# Refining an antibody Fv against ribonuclease P protein component 2

The starting design is an antibody Fv modelled against one face of ribonuclease P protein component 2 from Candidatus Micrarchaeota. All structures and binding effects described here are computed; none has been measured in a laboratory.

Target sequence: MIPTMREKRRYIHFKLECNRRLSETEAKDELYNAILSFLGELGFSKANPRLVEFNDNSGILMCCNPEVQRVKAALALVDKIKGENGCIRVLKVSGMIGKLQ

Starting design: VH: QVKLVQSGAEVKKPGASVKVSCKASGYTFTDYNIAWVRQAPGQGLEWIGEIDPEDGETNYAQKFQGRATMTADTSTSTVYMELSSLRSEDTAVYYCARAIPVGSIMSVWGQGTTVTVSS VL: DIQMTQSPSSLSASVGDRVTITCQASQDIDNALNWYQQKPGKAPKLLIYYAEERGSGVPSRFSGSGSGTDYTFTISSLQPEDIATYYCQQGYDSPSTFGGGTKVEIK

Backbone model:
């Protein structure tokens, strides 16, 4: 049986700029809700976002490559974090470690 | 609780093979790579390779190409690393680590498996 | 392969001192540089990733900086529990490679 080809992944390095330090769970909720609100349920499923590292309001968010620009847009629209003024700054978007170039 | 648990110590003769296991728990197994790093007595850290458990894709340092074989079993959340044609200089502690593929960021490490190759 | 030259190979400092360790890559690694702490008989522990980001649970006295080929790891105020060997590691290109390590001791 031939498995379904998986989409390539992108990794978004980000910072939460706000006045409070969030837990990983709180950050996941804020990120996922922002993406869901902008992309809708179908777009969220296509992007398949996953928080893979988080500490001290900085982290790495993984998503499917074709959706990376829409995910970045969703994050850029955030102006409240936990109900207070804040934003999400995208620092770098990267692919996987270069091992077949 | 994210955790990597490795199989126990091994003593092997030159020319044999060794297979070390690394069982992951506490996270979505297919979201991360598993890297293997070894450390000879009194020496530094040496990257052997990484496996993506989602599709089984592997990447080995050239030094180990042809001798190291990594496999993943998603049903048990376990990665295996087999090193063949062992030599005395393969004596080391072998670590598995959960790695974020971008940057090979090894955020969680197993406890290590001592492999001793003696004539 | 990308060579990682780590300096110094060892150092001694007093509690409270600022400790600085450097790592130079043989080519630009675009901040794909991680730092690990290893205590005797233990597995390494991630301290810094992506040149400057602290790992989960890592005290704020540990920091990283740098870009291109030149990277620096700093312990702002050395504590007794910081006795360890520290390694840099590039994750820019396969094979990933480590620096030679820096053994840190208390005077």
């Amino acid at each position: 049986m031939i498995p379904t080809m998986r989409e390539k992944r992108r990794y978004i390095h980000f910072k939460l700029e706000c006045n409070r330090r969030l837990s990983e769970t709180e950050a996941k909720d804020e990120l996922y809700n922002a993406i869901l609100s902008f992309l809708g349920e179908l777009g969220f499923s296509k992007a398949n976002p996953r928080l893979v590292e988080f500490n001290d309001n900085s982290g790495i968010l993984m998503c499917c490559n074709p959706e990376v620009q829409r995910v970045k847009a969703a994050l850029a629209l955030v102006d409240k974090i936990k109900g207070e003024n804040g934003c999400i700054r995208v620092l770098k978007v990267s692919g996987m470690i270069g091992k077949l170039q | 609780q994210v955790k990597l648990v490795q199989s126990g110590a091994e003593v092997k003769k030159p020319g044999a093979s060794v297979k070390v296991s690394c069982k992951a728990s506490g996270y979505t197994f297919t979201d991360y790579n598993i890297a293997w790093v070894r450390q000879a007595p009194g020496q530094g850290l040496e990257w052997i390779g990484e496996i993506d458990p989602e599709d089984g894709e592997t990447n080995y340092a050239q030094k180990f190409q042809g001798r190291a074989t990594m496999t993943a079993d998603t049903s048990t959340s376990t990665v295996y690393m087999e090193l063949s044609s062992l030599r005395s200089e393969d004596t080391a502690v072998y670590y598995c680590a959960r790695a974020i593929p971008v940057g090979s960021i090894m955020s969680v490490w197993g406890q290590g498996t001592t492999v001793t190759v003696s004539s | 392969d990308i060579q990682m030259t780590q300096s110094p190979s060892s150092l001694s400092a007093s509690v409270g001192d600022r400790v600085t360790i450097t790592c130079q890559a043989s080519q630009d690694i675009d901040n794909a540089l991680n730092w690990y702490q290893q205590k005797p008989g233990k597995a390494p522990k991630l301290l810094i990733y992506y040149a400057e980001e602290r790992g989960s649970g890592v005290p704020s006295r540990f920091s990283g900086s740098g870009s291109g080929t030149d990277y620096t790891f700093t312990i702002s105020s050395l504590q007794p529990e910081d006795i360890a060997t520290y390694y840099c590691q590039q994750g820019y290109d396969s094979p990933s490679t480590f620096g030679g390590g820096t053994k840190v001791e208390i005077k």

Numbering is sequential along each chain. Antibody residues are labelled heavy or light, and all others belong to the target.

Heavy Ile100, Pro101 and Val102 in CDR-H3 lie over the target's strands around Tyr11, while heavy Tyr32 meets Val52. Acidic side chains form salt bridges: heavy Asp31 with Arg50, heavy Asp52 and Glu54 with Arg9, and light Asp30 with Lys92. Light Tyr49 and the adjoining CDR-L2 reach His13, Asn55 and Ile60. Each candidate is compared with the parent sequence, the best design up to that point.

## Candidate 1

Heavy Val102→Phe with light Tyr49→His ranks far worse. In the parent, the valine nestles against Tyr11, Ser94 and Gly95, and the tyrosine covers Glu53 and Ile60. Phenylalanine may crowd the first site, and histidine offers less nonpolar surface to the second. The candidate yields no reliable complex, so neither explanation can be checked.

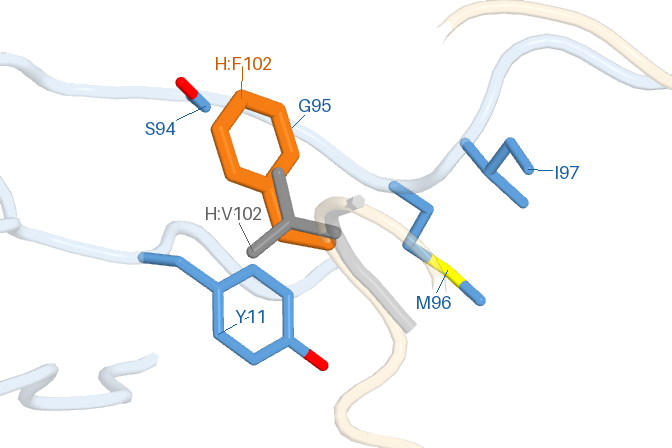
Heavy Val102→Phe is overlaid on the parent pose near Tyr11, Ser94 and Gly95, with the old side chain gray, the new one orange and target residues blue. Throughout, dashed lines are the polar contacts of just the one model drawn; some don't hold up in repeat predictions, and the text doesn't count them.

## Candidate 2

With light Arg54→Lys and light Gly91→Glu, predicted affinity decreases sharply. The arginine pairs with Asp56 and hydrogen-bonds to Asn55 through its backbone, roles that lysine could in principle fill. The glycine only grazes Ile97, so glutamate may bring bulk and charge to a nonpolar spot. That remains conjecture, since the candidate's placement is uncertain.

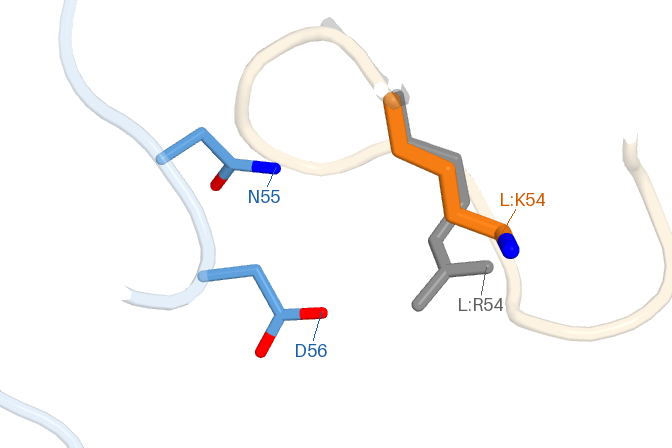
Light Arg54→Lys is overlaid on the parent pose beside Asn55 and Asp56.

## Candidate 3

Heavy Tyr32→Glu, heavy Pro101→Arg, light Arg54→Ile and light Asp93→Asn are together predicted to be strongly deleterious. No dependable pose emerges. The heavy substitutions put charges where rings rested against Val52, Tyr11 and Met96, a plausible cost. The light substitutions remove the partner of Asp56 and alter a marginal contact near Ile97.

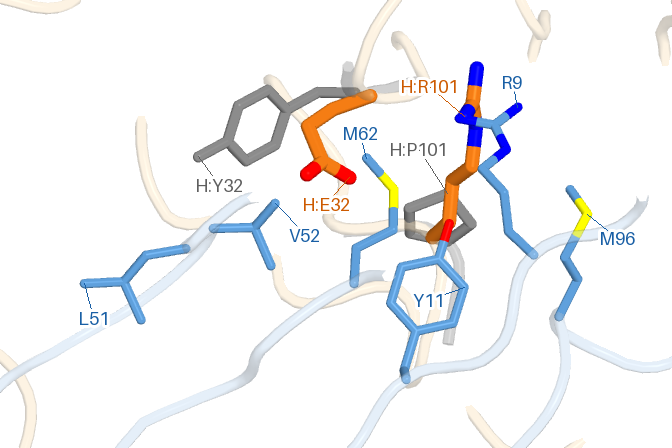
Heavy Pro101→Arg and Tyr32→Glu are overlaid on the parent pose near Tyr11, Val52 and Met96.

## Candidate 4

The candidate carrying heavy Asp52→Ser and light Asp30→Asn ranks worse. The parent's aspartates form salt bridges with Arg9 and Lys92, respectively. Neutral replacements can hydrogen-bond but cannot balance those positive charges, which may be why no convincing complex is modelled.

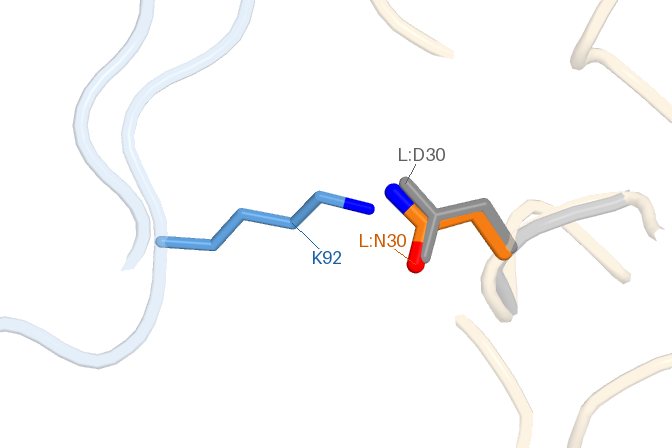
Light Asp30→Asn is overlaid on the parent pose next to Lys92.

## Candidate 5

Combining heavy Glu54→Gly, heavy Ser104→Leu, light Gly55→Ala and light Asp93→Gly is predicted to be neutral, and the parent is retained. Heavy 54 loses its salt bridge to Arg9 and light 55 its backbone hydrogen bond to Asn55. Heavy 104 still meets Ile97, and light 93 stays peripheral. New backbone hydrogen bonds from heavy Thr30 to Arg9, and from heavy Asp31 to Arg9 and Tyr11, may offset the losses.

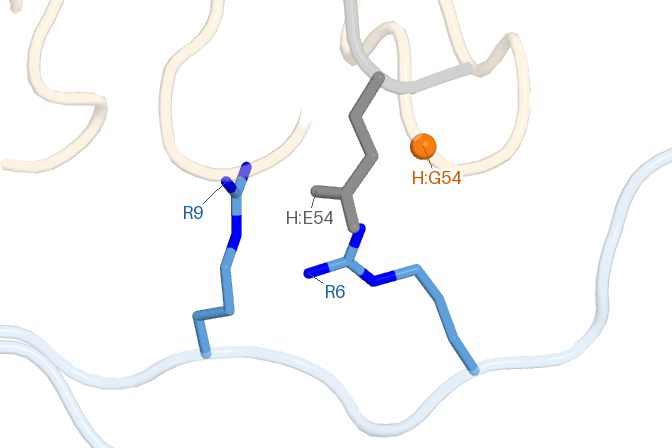
Heavy Glu54→Gly is shown with Arg6 and Arg9.

## Candidate 6

Predicted affinity increases with heavy Tyr32→Ile and light Glu53→Ser, and this candidate becomes the parent sequence. Isoleucine keeps the nonpolar contact with Val52, though not tyrosine's hydrogen bond to its backbone. Serine keeps the hydrogen bond to His13 but gives up the one to Ser58.

Heavy Thr30 and Asp31 gain backbone hydrogen bonds to the strand bearing Arg9 and Tyr11, while heavy Pro101 loses its contacts with Met96 and Ile97. Smaller side chains may let the Fv settle better, but the same new bonds appear in neutral candidate 5, so they cannot be the whole explanation.

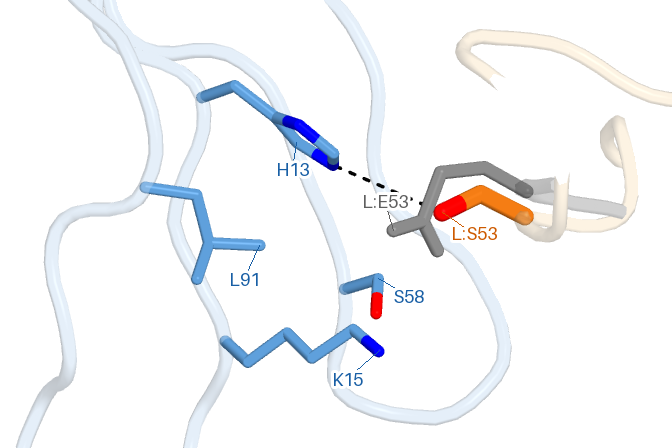
Light Glu53→Ser is shown with His13, Lys15 and Ser58.

## Candidate 7

Heavy Ile32→Trp and light Asp30→Gln are predicted to impair binding severely. Tryptophan may be too broad for the site at Val52, although tyrosine fitted there. Glutamine removes the charge facing Lys92, as asparagine did in candidate 4. Without a trustworthy pose, the two effects cannot be separated.

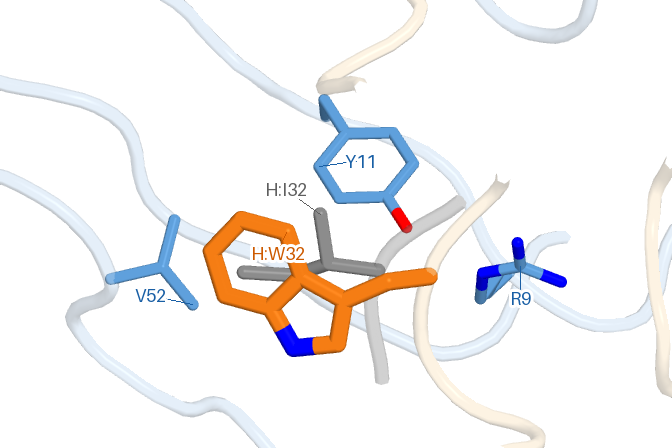
Heavy Ile32→Trp is shown near Arg9, Tyr11 and Val52.

## Candidate 8

Light Glu52→Pro plus light Ser56→Ala ranks much worse. The glutamate's salt bridge with Lys15 disappears, and proline finds no lasting partner. The serine hydrogen-bonded to Glu53 and the Phe54 backbone, whereas alanine merely brushes Asn55. Light Tyr49 also loses contact with Glu53 and Ile60. This edge of the interface appears to loosen, beyond what a new salt bridge between heavy Asp55 and Arg6 can repay.

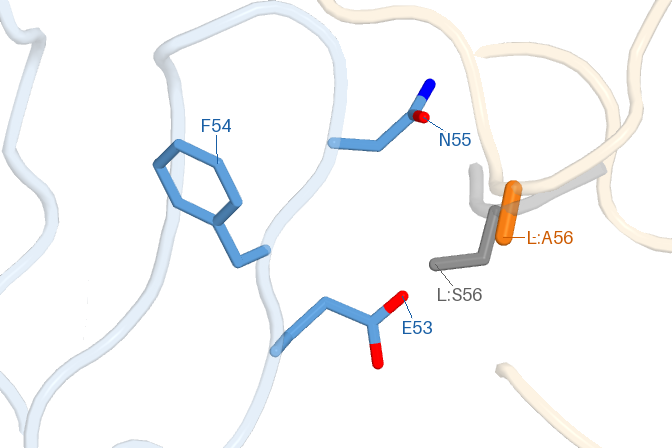
Light Ser56→Ala is shown with Glu53, Phe54 and Asn55.

## Candidate 9

Substituting heavy Asp31→Gly and heavy Pro101→Ile greatly decreases predicted affinity. The aspartate bridges to Arg50, lies against Met62 and bonds through its backbone to Arg9 and Tyr11. Glycine removes that side chain and adds flexibility. Isoleucine is nonpolar like the proline beside Tyr11 and Gly95, but does not restrain the loop in the same way. The model settles on no clear binding mode.

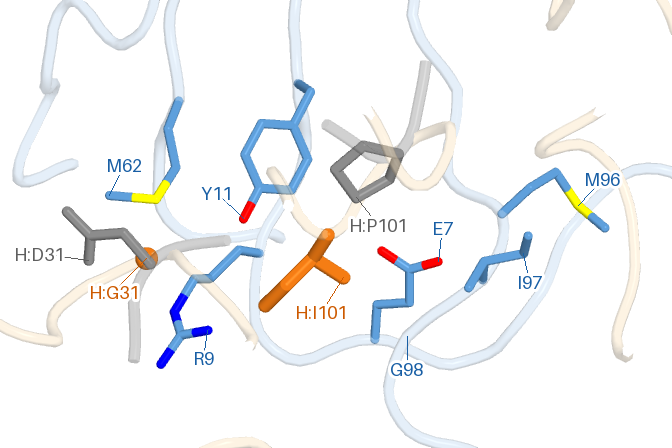
Heavy Asp31→Gly and Pro101→Ile are shown with Arg9, Tyr11, Met62 and Met96.

## Candidate 10

A candidate with heavy Thr28→Ile, heavy Glu57→Ser, heavy Pro101→Val and light Ser94→Asn ranks far below the parent. Its pose is unresolved. The threonine and the light-chain serine only skim the target, so suspicion falls on the other sites: heavy Glu57 forms salt bridges with Lys8 and Lys99, and heavy Pro101 sits against Tyr11.

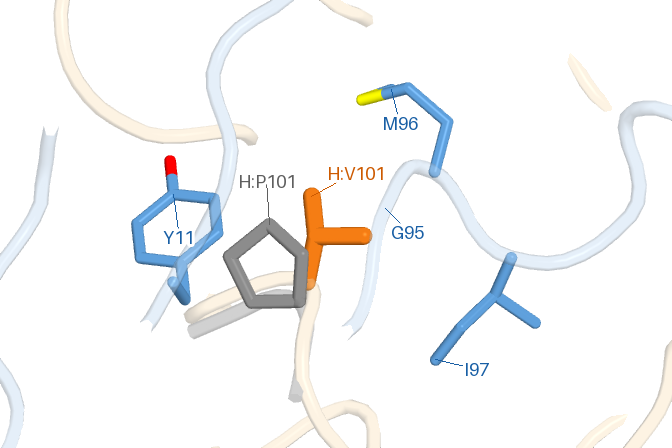
Heavy Pro101→Val is shown among Tyr11, Gly95, Met96 and Ile97.

## Candidate 11

Heavy Ile32→Thr with light Tyr49→Leu is predicted to be highly deleterious. Threonine keeps isoleucine's branching but presents less hydrocarbon to Val52. Leucine lacks the flat ring that spans His13, Glu53 and Ile60 in the parent. Both could weaken packing, though there is no credible complex to confirm it.

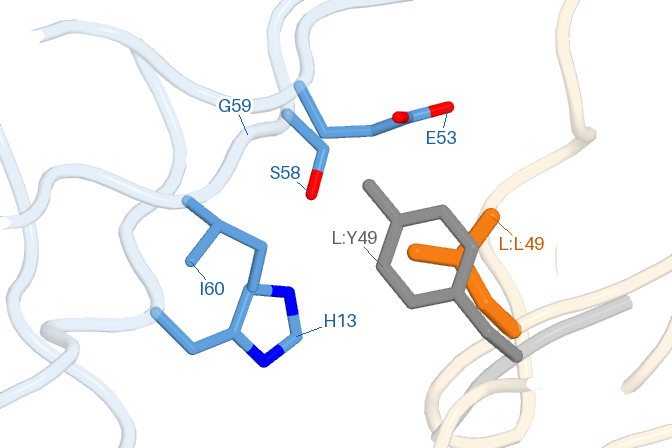
Light Tyr49→Leu is shown with His13, Glu53 and Ile60.

## Candidate 12

Heavy Glu54→Ala and light Gly55→Gln are predicted to improve binding, and both pass into the new parent. Alanine gives up the salt bridge to Arg9 and just reaches Met5, which agrees with candidate 5 in suggesting that this bridge is dispensable.

Glutamine trades glycine's backbone bond with Asn55 for a hydrogen bond to Glu53, which its long, neutral amide suits. Light Ser56 releases Glu53 and rests against Asn55, light Ser53 gains a bond to Ser58, and heavy Ile100 regains contact with Glu53. This rearrangement may underlie the gain, though neither substitution is tested alone.

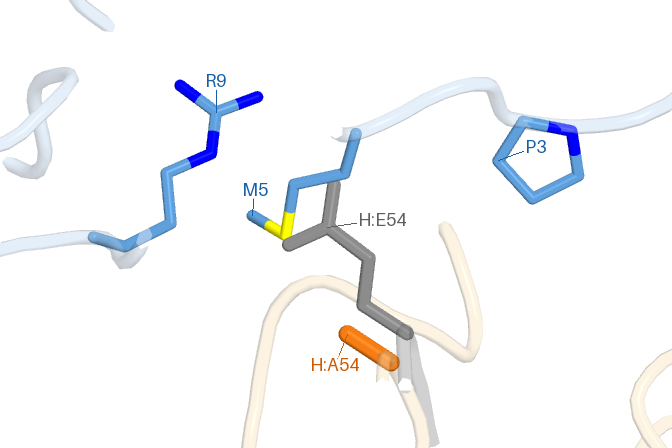
Heavy Glu54→Ala is shown with Pro3, Met5 and Arg9.

## Candidate 13

Predicted affinity decreases steeply with heavy Pro101→Ala and light Ser53→Ala. The heavy-chain alanine still meets Tyr11 and Gly95 and adds Met96. The light-chain alanine, lacking a hydroxyl, loses the hydrogen bonds to His13 and Ser58. Light Glu52 also releases Lys15, and heavy Val102 parts from Ile60 and Lys92. The lost polar anchor is the more visible cause, but a less rigid CDR-H3 could contribute.

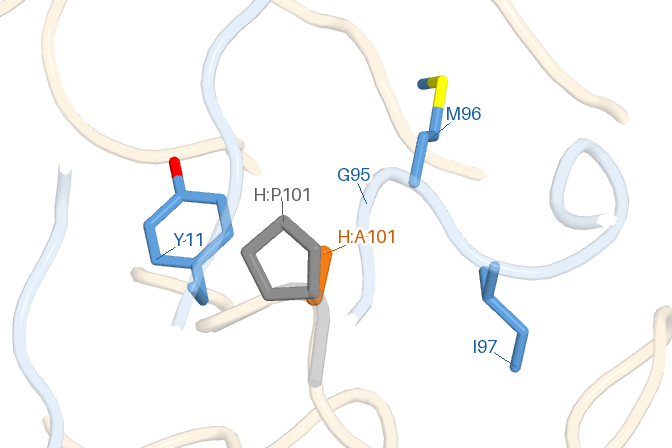
Heavy Pro101→Ala is shown with Tyr11, Gly95 and Met96.

## Candidate 14

Together, heavy Asp55→Ala, light Tyr50→Asp, light Ser56→Gly and light Asp93→Trp rank far worse. Some new contacts look attractive: light Asp50 hydrogen-bonds to His13 and pairs with Lys92, and light Trp93 lies against Gly98 and Lys99. However, tyrosine's packing over His13 and Lys92 is gone, and light 56 retains little contact with Asn55. Heavy Asp55 and Asp52 no longer pair with Lys8, nor heavy Glu57 with Lys99. The losses appear to outweigh the additions.

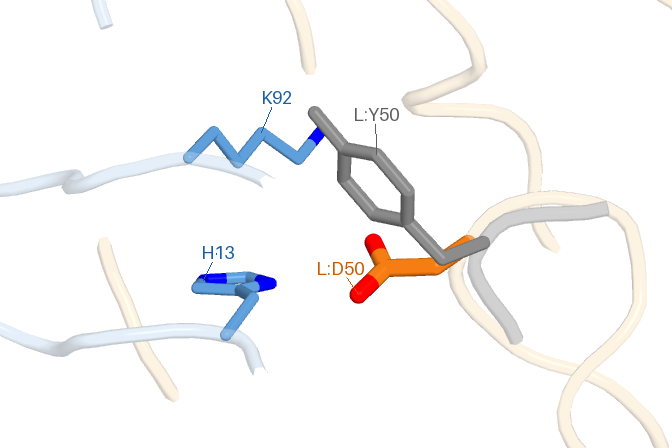
Light Tyr50→Asp is shown with His13 and Lys92.

## Candidate 15

Heavy Asn33→Phe, heavy Val102→Ile, light Arg54→Ser and light Ser96→Trp are jointly predicted to be beneficial, and all enter the parent sequence. The pose shifts, and heavy Phe33 and light Trp96, replacing polar residues that scarcely reached the target, both press against Leu100. Heavy Ile102 keeps valine's contacts with Tyr11, Ile60, Lys92 and Ser94 and extends to Val93.

Light Ser54 preserves the backbone bond to Asn55 without the salt bridge to Asp56, and heavy Glu57 lets go of Lys99. Added nonpolar burial plausibly outweighs these losses, although the credit belongs to the set.

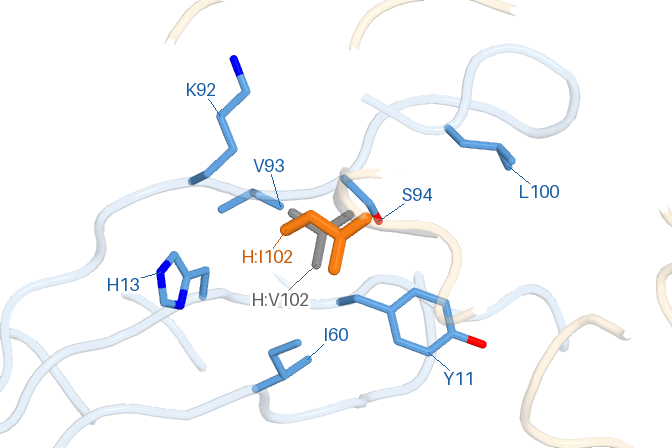
Heavy Val102→Ile is shown with Tyr11, Ile60, Lys92, Val93 and Ser94.

## Candidate 16

Heavy Pro101→Tyr, heavy Ile105→Glu, light Ala32→Ser and light Ser53→Tyr are predicted to impair binding greatly. The tyrosines may crowd sites where small residues meet Tyr11 and Leu100 (heavy 101) or His13 (light 53). Glutamate introduces charge near nonpolar Ile60, while light Ala32 has no steady contact to lose. The complex is too uncertain to distinguish these possibilities.

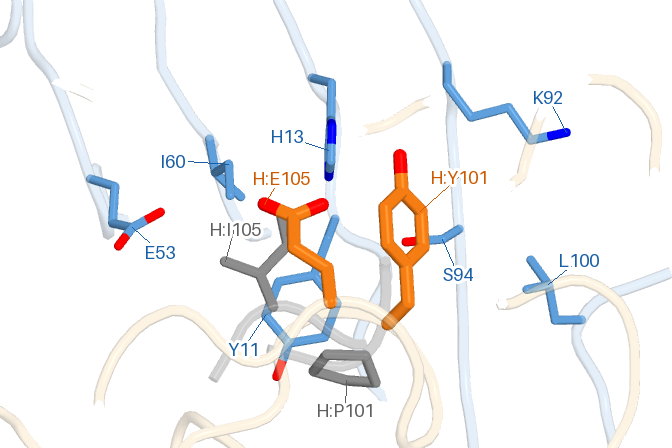
Heavy Pro101→Tyr and Ile105→Glu are shown with Tyr11, Ile60 and Leu100.

## Candidate 17

With heavy Thr30→Asp, heavy Ser107→Lys, light Ile29→Val and light Tyr49→Leu, the candidate ranks much worse. No reliable pose is found. The first three positions make little or no contact in the parent, whereas light Tyr49 covers His13 and Ile60. Its ring is the likeliest loss, as in candidate 11, though it is never changed alone.

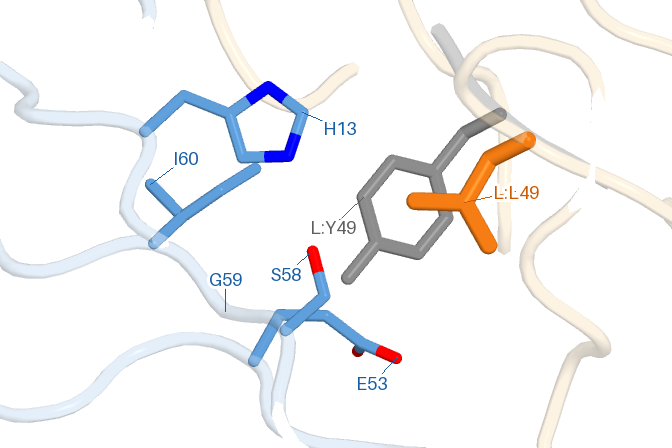
Light Tyr49→Leu is shown near His13, Ser58 and Ile60.

## The resulting design

Candidate 15 is the best overall. It ranks far better than the starting design and has a confidently predicted interface. It carries heavy Tyr32→Ile, Asn33→Phe, Glu54→Ala and Val102→Ile, together with light Glu53→Ser, Arg54→Ser, Gly55→Gln and Ser96→Trp.

Final design: VH: QVKLVQSGAEVKKPGASVKVSCKASGYTFTDIFIAWVRQAPGQGLEWIGEIDPADGETNYAQKFQGRATMTADTSTSTVYMELSSLRSEDTAVYYCARAIPIGSIMSVWGQGTTVTVSS VL: DIQMTQSPSSLSASVGDRVTITCQASQDIDNALNWYQQKPGKAPKLLIYYAESSQSGVPSRFSGSGSGTDYTFTISSLQPEDIATYYCQQGYDSPWTFGGGTKVEIK

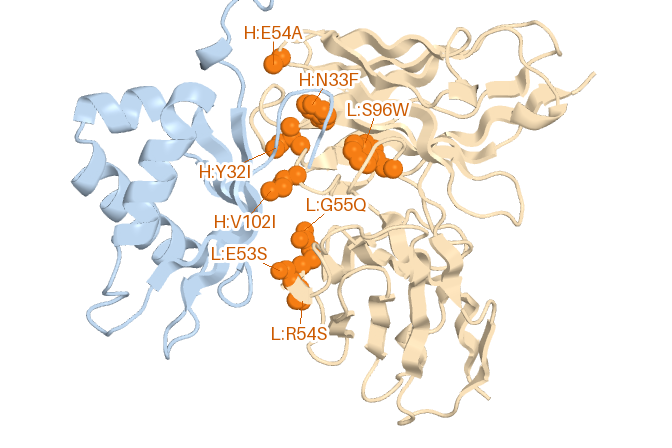
The whole final complex is shown with the target pale blue, the binder pale orange and side chains that differ from the start as orange spheres.

## What this target wants from a binder

The predictions favor a closely fitted nonpolar center. Heavy Ile32, Ile100, Pro101 and Ile102 cover Tyr11, Val52 and Ile60, aromatic rings at heavy 33 and light 96 engage Leu100, and light Tyr49 and Tyr50 lie against His13.

Around this center, they favor acids facing the target's basic residues: heavy Asp31 at Arg50, heavy Asp52 and Asp55 around Lys8 and Arg9, light Asp30 at Lys92 and light Glu52 at Lys15. Neutral polar side chains suit light 53, where serine bonds to His13, and light 55, where glutamine bonds to Glu53. The original salt bridges from heavy 54 and light 54 appear expendable.

Because substitutions are always tested in groups, the cautions are inferences. The predictions argue against replacing heavy Pro101 or the light 49 and 50 tyrosines, neutralizing the acids that remain, removing the light Ser53 hydroxyl, or crowding heavy 32 with tryptophan and heavy 102 with phenylalanine.